Editing an antibody Fv against thioredoxin

The target was thioredoxin from Lactobacillaceae: MVEEINDKSFENETSEGVVLTDFWATWCGPCKMQSPVIDQLSQEMDDVKFTSVDVDQNQDLAKDLGIMAIPTLIIKKDGKIVDRLTGYTPKEKLEEILDQYTD

The starting Fv, with its heavy chain (HC) and light chain (LC) each numbered sequentially, was: VH: QVQLQESGPGLVKPSQTLSLTCSFSGFSLSDKKVGVGWIRQPSGKGLEWLAHISHMGWEAYNPSLKSRLTISKDTSKNQVSLKITSVTAADTAVYFCARFDYSNFLFGSWGQGTLVTVSS VL: DIQMTQSTSSLSASVGDRVTITCRASQSFGDFLNWYQQKPGKAVKLLIYWADKLHSGVPSRFSGSGSGTDYTLTISSLQQEDFATYFCQQNLFQENTFGQGTKLEIK

Co-folded model of the target and the binder:
């Protein structure tokens, strides 16, 4: 399950474990291809928390994190940013990347 | 109707900064989904993307050239500018600006291009 | 970094021919593959986006196909105005590269 979060809840919701955050917007075509991949992985990977942020609604958070492209996937481990993926990432590659940070 | 036109110095000496301006009409950088980018073509060679800037001011640069490039916009004037520092003969090219579509990641409308020659 | 290769630099053909131009990516990238047409003295023109979608105003004799790493642009019946250079392009926003181009010439 992908939980939509915002600038007020981001730190609390991404502070523990391995957390992926999908930064997107409704007008972004490649984001619409990325979202089904994220949704599918959220049903398959129990050791990763999946979240999303609408950058139009959360521009200050996006700016503070240096989001300069969408889709952007930020991966945190125990509150620390460990990876940042810009543009579309296919499911198999994203799963491989996330596996590096679990365990 | 969308139109873009490049203007530039024509001739630039090595080591100087190349400044280019894209003036456009038929759209505004206040519109969501819209940006302007720069692409160049050295004589007899292919196209090379340089940079683009969005309505929100999001900048993207070709990583191999990023340290020398600065893109900026003036929304009220319908202009986007590109600066390339420390030019060499390798920067001699036709320079195009183009409207970037953030909905589909494509360059939908292009200017005619302007030739810039770097020569001593 | 994803490299785009158009292995044929020029192609000779006659009006009426069916022409196929190929483009190969160094790795898969999700089919965000565009095709552009360039003529001397004219603005570059978008033809196809996302591998197979025809841009507004482009004649239906143009089509795109392919997925993964191998893509093609097809002109079903070549016309005089189609003699030009054709570029493929992948665009993932922060990664954006063009193929080297294929020049389509009169026989």
């Amino acid at each position: 399950m992908v939980e939509e979060i915002n600038d007020k809840s981001f730190e609390n919701e991404t502070s523990e474990g391995v957390v992926l955050t999908d930064f997107w917007a409704t007008w972004c075509g490649p984001c619409k291809m990325q979202s089904p991949v994220i949704d599918q992985l959220s049903q398959e990977m129990d050791d990763v928390k999946f979240t999303s942020v609408d950058v139009d609604q959360n521009q200050d958070l996006a700016k503070d994190l240096g989001i300069m492209a969408i889709p952007t996937l930020i991966i945190k481990k125990d509150g620390k940013i460990v990876d940042r993926l810009t543009g579309y990432t296919p499911k198999e590659k994203l799963e491989e990347i996330l596996d590096q940070y679990t365990d | 109707q969308v139109q873009l036109q490049e203007s530039g110095p024509g001739l630039v000496k090595p080591s100087q900064t190349l400044s280019l301006t894209c003036s456009f009409s038929g759209f505004s950088l206040s519109d969501k989904k819209v940006g302007v980018g720069w692409i160049r073509q050295p004589s007899g060679k292919g196209l090379e993307w340089l940079a683009h800037i969005s309505h929100m001011g999001w900048e993207a640069y070709n990583p191999s050239l990023k340290s020398r490039l600065t893109i900026s916009k003036d929304t009220s004037k319908n202009q986007v500018s590109l600066k390339i520092t420390s030019v060499t003969a390798a920067d001699t090219a036709v320079y195009f600006c183009a409207r970037f579509d953030y909905s589909n990641f494509l360059f939908g409308s292009w200017g005619q291009g302007t030739l810039v020659t770097v020569s001593s | 970094d994803i490299q785009m290769t158009q292995s044929t630099s020029s192609l000779s053909a006659s009006v009426g021919d069916r022409v196929t131009i190929t483009c190969r990516a160094s790795q898969s990238f999700g089919d965000f593959l565009n095709w552009y047409q360039q003529k001397p003295g004219k603005a570059v023109k978008l033809l196809i986006y996302w591998a197979d979608k025809l841009h507004s105003g482009v004649p239906s004799r143009f089509s795109g196909s392919g997925s993964g790493t191998d893509y093609t642009l097809t002109i079903s019946s070549l016309q005089q105005e189609d003699f030009a250079t054709y570029f493929c392009q992948q665009n993932l926003f922060q990664e954006n590269t063009f193929g080297q181009g294929t020049k389509l010439e009169i026989k």

All structures and binding changes came from a model's predictions of each variant's interface, not from measurement.

Step 1. HC Trp58→Phe with LC Phe93→Arg gave lower predicted affinity than the start, which remained the running best. The tryptophan in CDR-H2 had rested against target Val55, Met68 and Ile70, and the phenylalanine in CDR-L3 against target Met68 and Ala69. A smaller ring and a new charge might each have suited this nonpolar patch less well, but the variant could not be placed reliably, so its contacts were unknown.

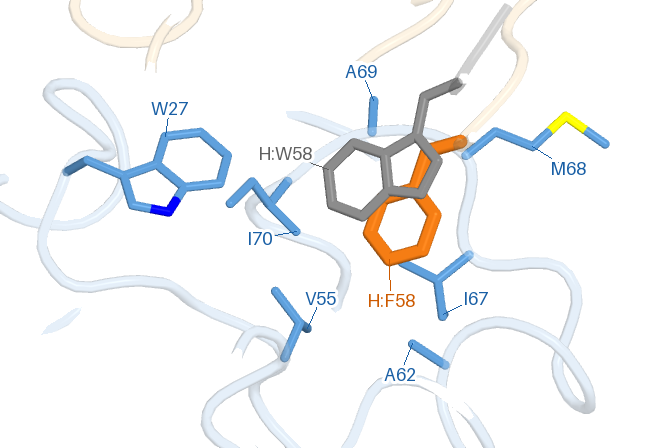
HC Trp58→Phe near target Val55, Met68 and Ile70, with the old side chain gray, the new one orange and target residues blue. In every panel, a dashed line is a polar contact in that particular model; some don't hold up in repeat predictions, and the text doesn't count them.

Step 2. HC Lys33→Gly was expected to help, and the variant became the running best. This CDR-H1 lysine had lain against target Trp27, which the glycine only grazed, while HC Met56 and Trp58 gained contact with that ring. Removing a long, charged side chain probably let these hydrophobic residues close around the indole.

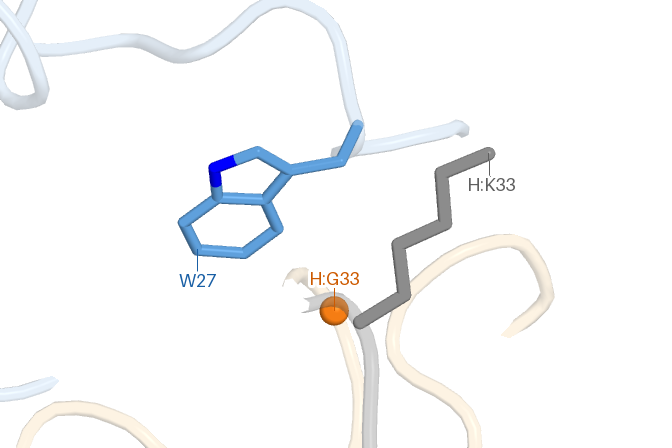
HC Lys33→Gly beside target Trp27.

Step 3. HC His55→Trp with HC Trp58→Leu made predicted affinity far lower, and both edits were dropped. HC His55 had touched target Trp27. HC Trp58 had spanned target Trp27, Val55, Met68, Ala69 and Ile70 and hydrogen-bonded to the backbone of target Ile67. No dependable pose emerged for the variant. A leucine side chain could supply neither that reach nor that bond, although crowding at HC position 55 may also have contributed.

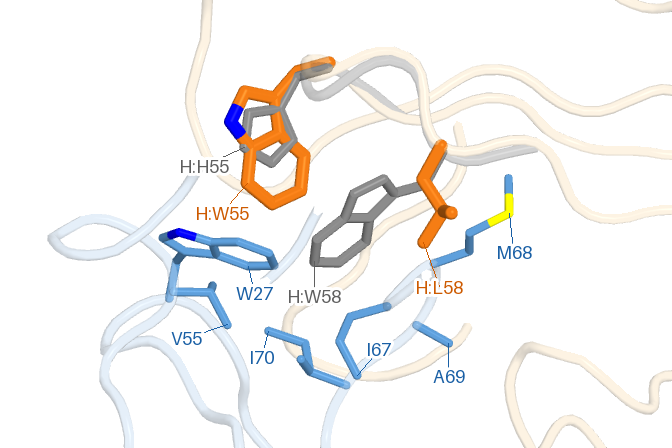
HC Trp58→Leu and His55→Trp, laid onto the earlier design's pose, near target Trp27, Val55 and Ile67 to Ile70.

Step 4. HC Ser103→Lys left predicted affinity about the same and was not kept. Both residues at this CDR-H3 position made a backbone-to-backbone hydrogen bond with target Gly29. Such a bond needs no particular side chain, which may explain the tolerance.

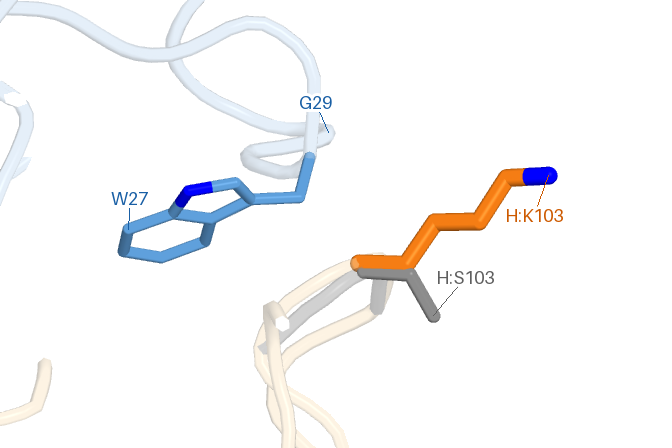
HC Ser103→Lys near target Trp27 and Gly29.

Step 5. With HC His55→Asn and LC Phe93→Tyr, the Fv was expected to be a weaker binder, so the running best stood. The asparagine lost the histidine's contact with target Trp27, and HC Met56 and Trp58 came off that ring too. The tyrosine reached target Thr86 in addition to Gly87, and HC Lys32 gained packing against target Asp56. Loosening around target Trp27 plausibly outweighed these gains, though the step did not separate the edits.

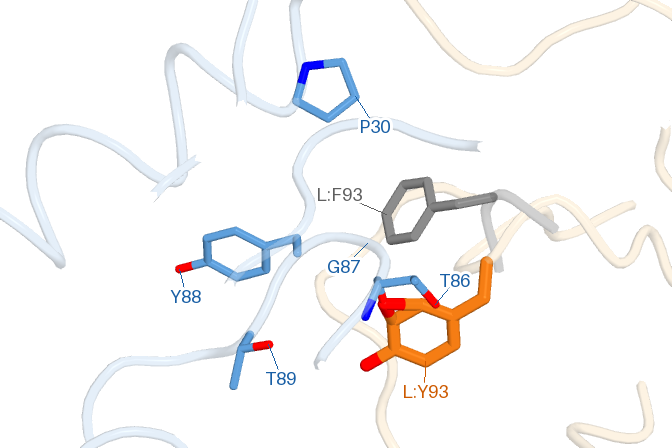
LC Phe93→Tyr near target Thr86, Gly87 and Tyr88.

Step 6. HC Lys32→Tyr was expected to hurt badly and was discarded. The CDR-H1 lysine had leaned on target Trp27 and formed a salt bridge with target Asp56, a double role suited to a hydrocarbon stem with a charged tip. Tyrosine could not supply the charge, a likely cause of the drop, but the variant's pose was too uncertain to interpret.

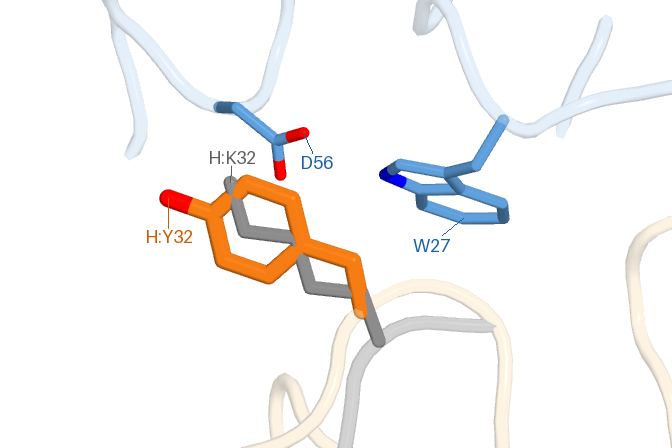
HC Lys32→Tyr near target Trp27 and Asp56.

Step 7. HC Ser54→Ile with HC Ser103→Glu gave far higher predicted affinity, and both joined HC Gly33 in the running best. HC Ser54 had made no consistent contact, whereas the isoleucine brought a branched hydrophobic surface to target Trp27. The glutamate kept the backbone hydrogen bond with target Gly29, added another with target Trp27 and formed a salt bridge with target Lys32. Next door, HC Tyr102 gained contact with target Cys28 and Ile70, including a hydrogen bond to the latter's backbone. Better packing and charge pairing were both plausible causes, and neither edit could take the credit alone.

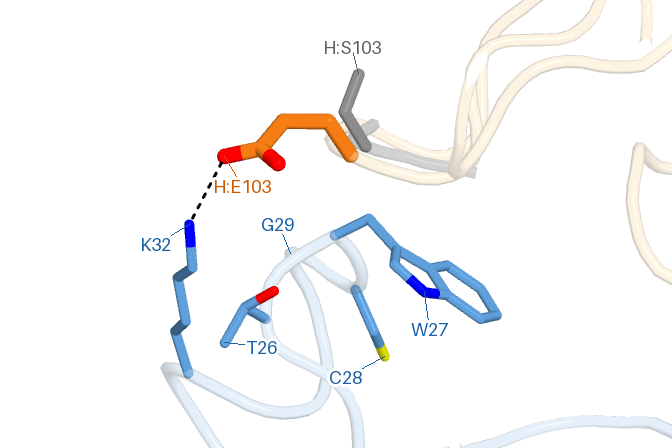
HC Ser103→Glu near target Trp27, Gly29 and Lys32.

Step 8. HC Gly57→Glu made the Fv less likely to bind, by the model, and was set aside. Old and new residues alike only brushed target Met68, so the contacts did not explain the loss. Glycine may have allowed a CDR-H2 backbone shape that glutamate adopted less easily.

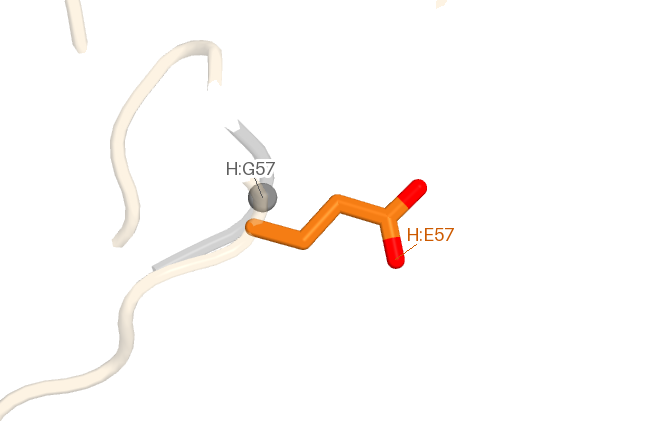
HC Gly57→Glu, with no target residue close enough to be drawn.

Step 9. After HC Gly33→Met, predicted affinity was far lower, and the glycine stayed. The methionine pressed against target Trp27, which glycine had scarcely reached, but HC Glu103 lost its backbone bond to that residue and its salt bridge with target Lys32. Filling this space apparently disturbed more valuable interactions made by another loop.

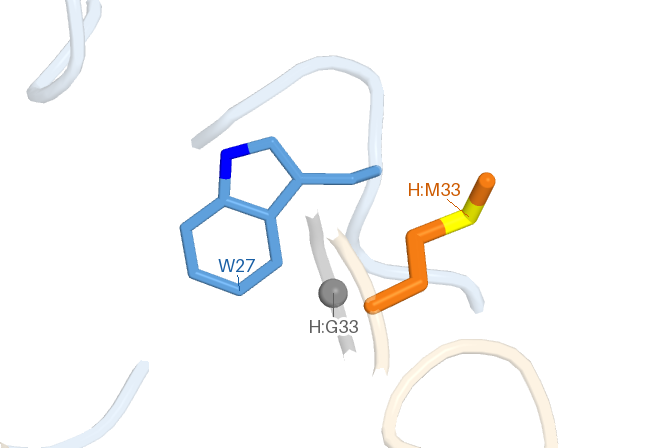
HC Gly33→Met beside target Trp27.

Step 10. HC Gly33→Ala with LC Gly30→Arg was expected to give a much weaker binder and was rejected. Both edits turned marginal contacts into fuller ones, the alanine with target Trp27 and the CDR-L1 arginine with target Met33 and Tyr88. However, target Trp27 lost its packing with HC Trp58 and its backbone bond with HC Glu103. The resemblance to step 9 suggested that even a methyl group was too much at HC position 33, although the arginine could have shared the blame.

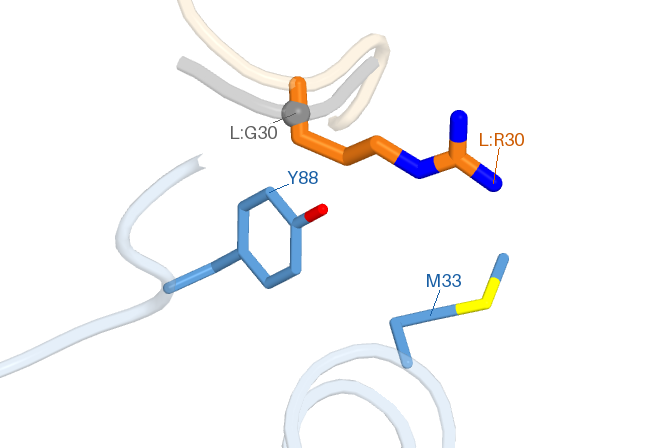
LC Gly30→Arg near target Met33 and Tyr88.

Step 11. HC Gly33→Leu lowered predicted affinity sharply, leaving the running best unchanged. Unlike glycine, the leucine sat against target Trp27, but HC Ile54 and Trp58 lost contact with that residue and HC Glu103 lost its backbone bond to it. Every side chain seen at HC position 33 had touched this tryptophan, and each design had ranked below its glycine counterpart. The position seemed most useful as room for other residues to settle.

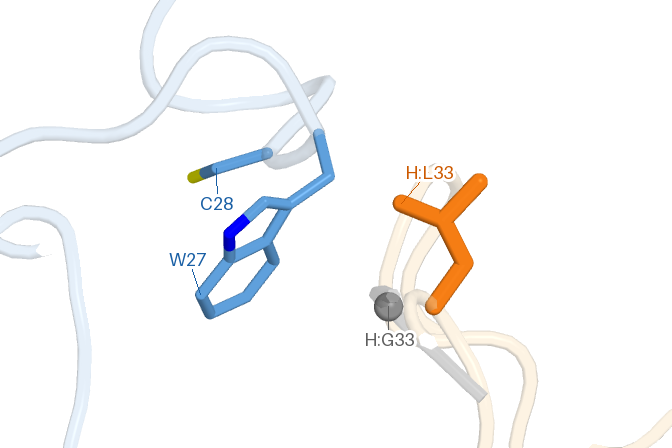
HC Gly33→Leu near target Trp27 and Cys28.

Step 12. HC Tyr102→Arg left the Fv far less likely to bind, by the model, and was not kept. The CDR-H3 tyrosine had nestled against target Trp27, Cys28 and Ile70, with hydrogen bonds to the backbones of target Gly29 and Ile70. Arginine retained only the contact with Trp27. A flexible, charged chain was probably a poor substitute for a flat ring with a hydroxyl tip in this largely nonpolar site.

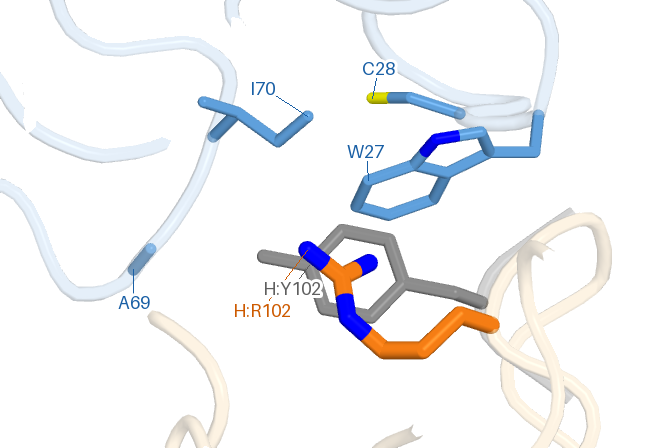
HC Tyr102→Arg near target Trp27, Cys28, Ala69 and Ile70.

Step 13. LC Phe93→Tyr made little difference to predicted affinity, and phenylalanine was retained. The old ring had rested on target Thr86, while the new one only skimmed it, so that contact appeared to matter little. This also pointed toward HC His55→Asn as the costly edit in step 5, though the surrounding design had since changed.

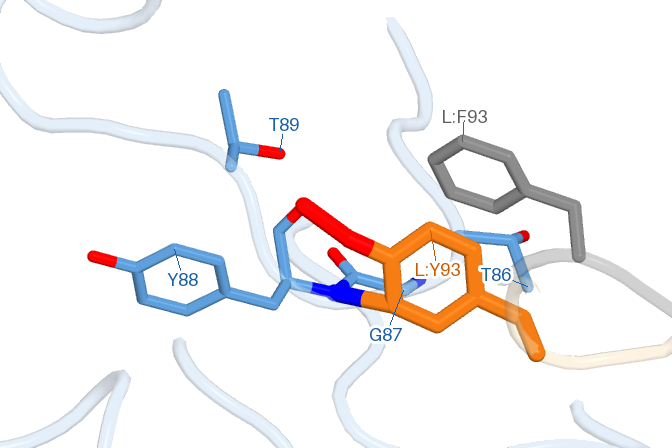
LC Phe93→Tyr near target Thr86 to Thr89.

Step 14. LC Gly30→Gln with LC Leu92→Val was expected neither to help nor to hurt appreciably, and neither edit was carried forward. The glutamine lay against target Met33 and Tyr88, which glycine had hardly touched, while the shorter valine gave up leucine's faint contact with target Gly87 and Tyr88. Either both effects were small or they cancelled.

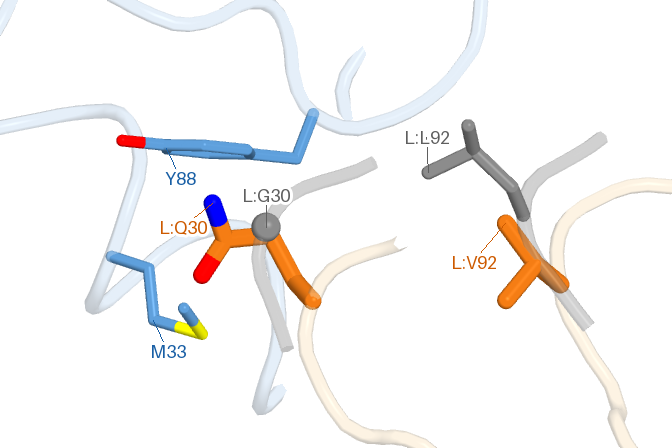
LC Gly30→Gln and Leu92→Val near target Met33 and Tyr88.

Step 15. With HC Tyr102→Val, predicted affinity was far lower, so the tyrosine remained. Valine still touched target Trp27 but lost target Cys28 and Ile70 and the tyrosine's hydrogen bonds. The disruption spread: HC Met56 left target Gln59, HC Trp58 left target Trp27, and HC Glu103 lost its backbone bond to that tryptophan. A new contact between LC Trp50 and target Pro30 did not compensate. Hydrophobicity alone seemed insufficient without tyrosine's reach and hydrogen bonding.

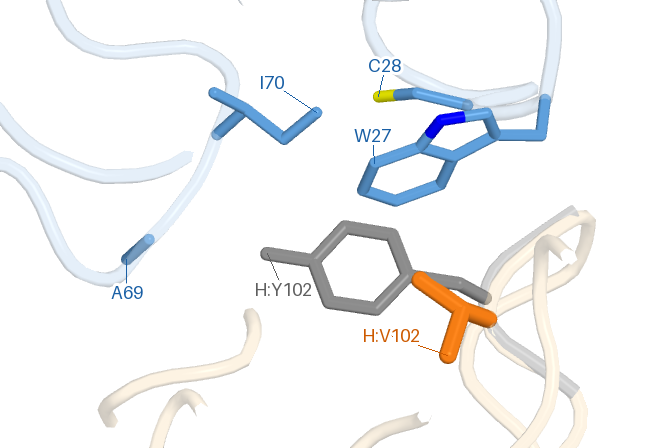
HC Tyr102→Val near target Trp27, Cys28, Ala69 and Ile70.

Step 16. LC Phe93→Arg left predicted affinity essentially unchanged, and the running best stood. Arginine lay against target Thr86 as phenylalanine had, perhaps with its charge facing solvent. This tolerance made HC Trp58→Phe the likelier cause of the loss in step 1, with the caution that LC Phe93 had then faced different target residues.

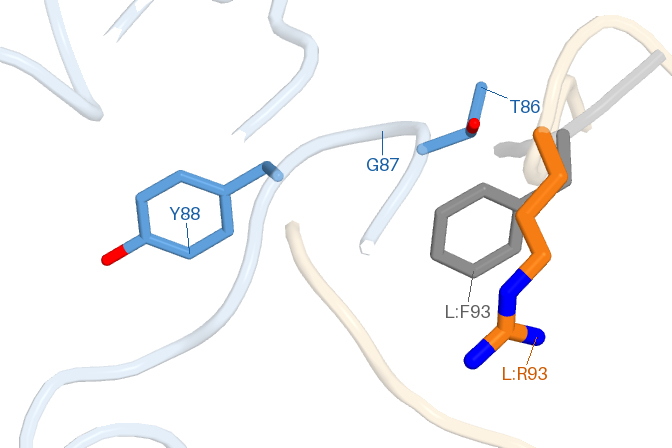
LC Phe93→Arg near target Thr86, Gly87 and Tyr88.

Step 17. HC Lys32→Trp with LC Phe93→Leu was expected to yield a weaker binder and was dropped. The tryptophan preserved contact with target Trp27 but lost the salt bridge to target Asp56, and the leucine touched target Ala69 instead of Thr86. Since LC position 93 had tolerated other residues and HC Lys32→Tyr had fared badly, the missing charge was the more probable cause.

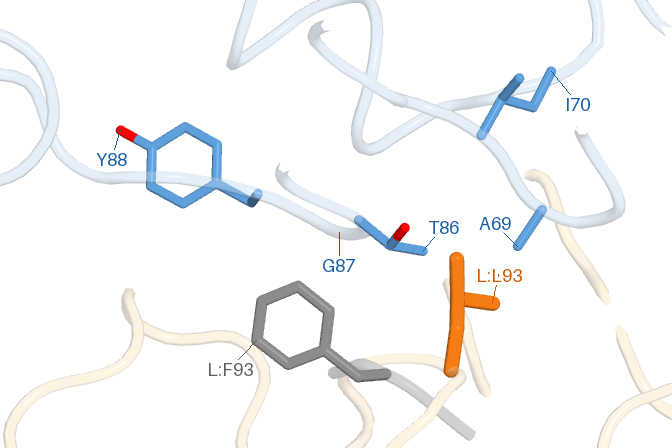
LC Phe93→Leu near target Ala69 and Thr86.

Step 18. HC Tyr102→Arg with LC Phe32→Tyr gave far lower predicted affinity and was not adopted. This time the arginine kept a hydrogen bond to the backbone of target Ile70 as well as contact with target Trp27, but it lost the packing against target Cys28 and Ile70 and the bond to target Gly29. The CDR-L1 tyrosine stayed against target Gly29 and Met33 and added a hydrogen bond to the Gly29 backbone, while losing target Pro30 and Tyr88. HC Glu103 gained packing against target Trp27. Arginine alone had caused a large drop in step 12, so it could account for this one, leaving the effect of the LC edit unresolved.

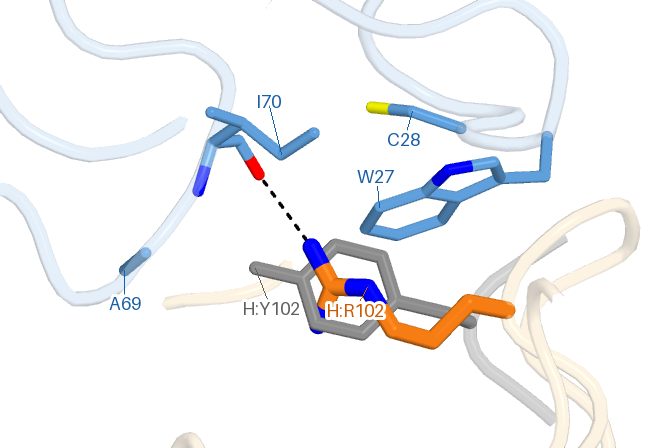
HC Tyr102→Arg beside target Trp27, Cys28, Ala69 and Ile70.

The best design overall came from step 7 and carried HC Lys33→Gly, Ser54→Ile and Ser103→Glu. Its interface was modelled with confidence, and its predicted affinity was far higher than that of the start.

Its sequence was: VH: QVQLQESGPGLVKPSQTLSLTCSFSGFSLSDKGVGVGWIRQPSGKGLEWLAHIIHMGWEAYNPSLKSRLTISKDTSKNQVSLKITSVTAADTAVYFCARFDYENFLFGSWGQGTLVTVSS VL: DIQMTQSTSSLSASVGDRVTITCRASQSFGDFLNWYQQKPGKAVKLLIYWADKLHSGVPSRFSGSGSGTDYTLTISSLQQEDFATYFCQQNLFQENTFGQGTKLEIK

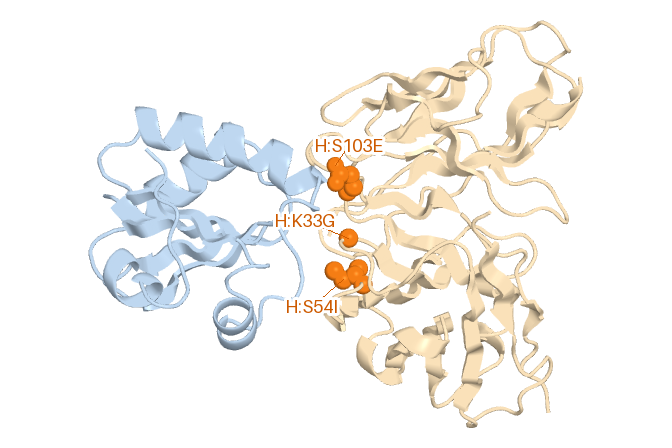
The whole final complex, with the target pale blue, the binder pale orange and the side chains that differ from the start as orange spheres.

The predictions favored a binder that surrounded target Trp27 while bonding to the nearby backbone. HC Ile54, His55, Met56 and Trp58 supplied hydrophobic and aromatic surfaces around that ring, with HC Trp58 also covering target Val55 and Ile67 to Ile70. HC position 102 favored tyrosine, which combined packing against target Trp27, Cys28 and Ile70 with hydrogen bonds to the backbone. Complementary charges flanked this core: HC Lys32 paired with target Asp56, and HC Glu103 with target Lys32, although the glutamate's benefit was never separated from that of HC Ile54. The aromatic residues HC Phe105, LC Phe32 and LC Trp50 together covered the helix around target Pro30 and Met33, but none was edited alone.

The predictions also favored glycine at HC positions 33 and 57, whereas LC position 93 accepted phenylalanine, tyrosine or arginine about equally. The changes to avoid were adding a side chain at HC position 33, replacing HC Tyr102, trading the charge of HC Lys32 for an aromatic ring and, on the evidence of paired edits, shrinking HC Trp58 or replacing HC His55. An added contact with target Trp27 did not raise predicted affinity when it came at the expense of the packing and backbone bonds already there.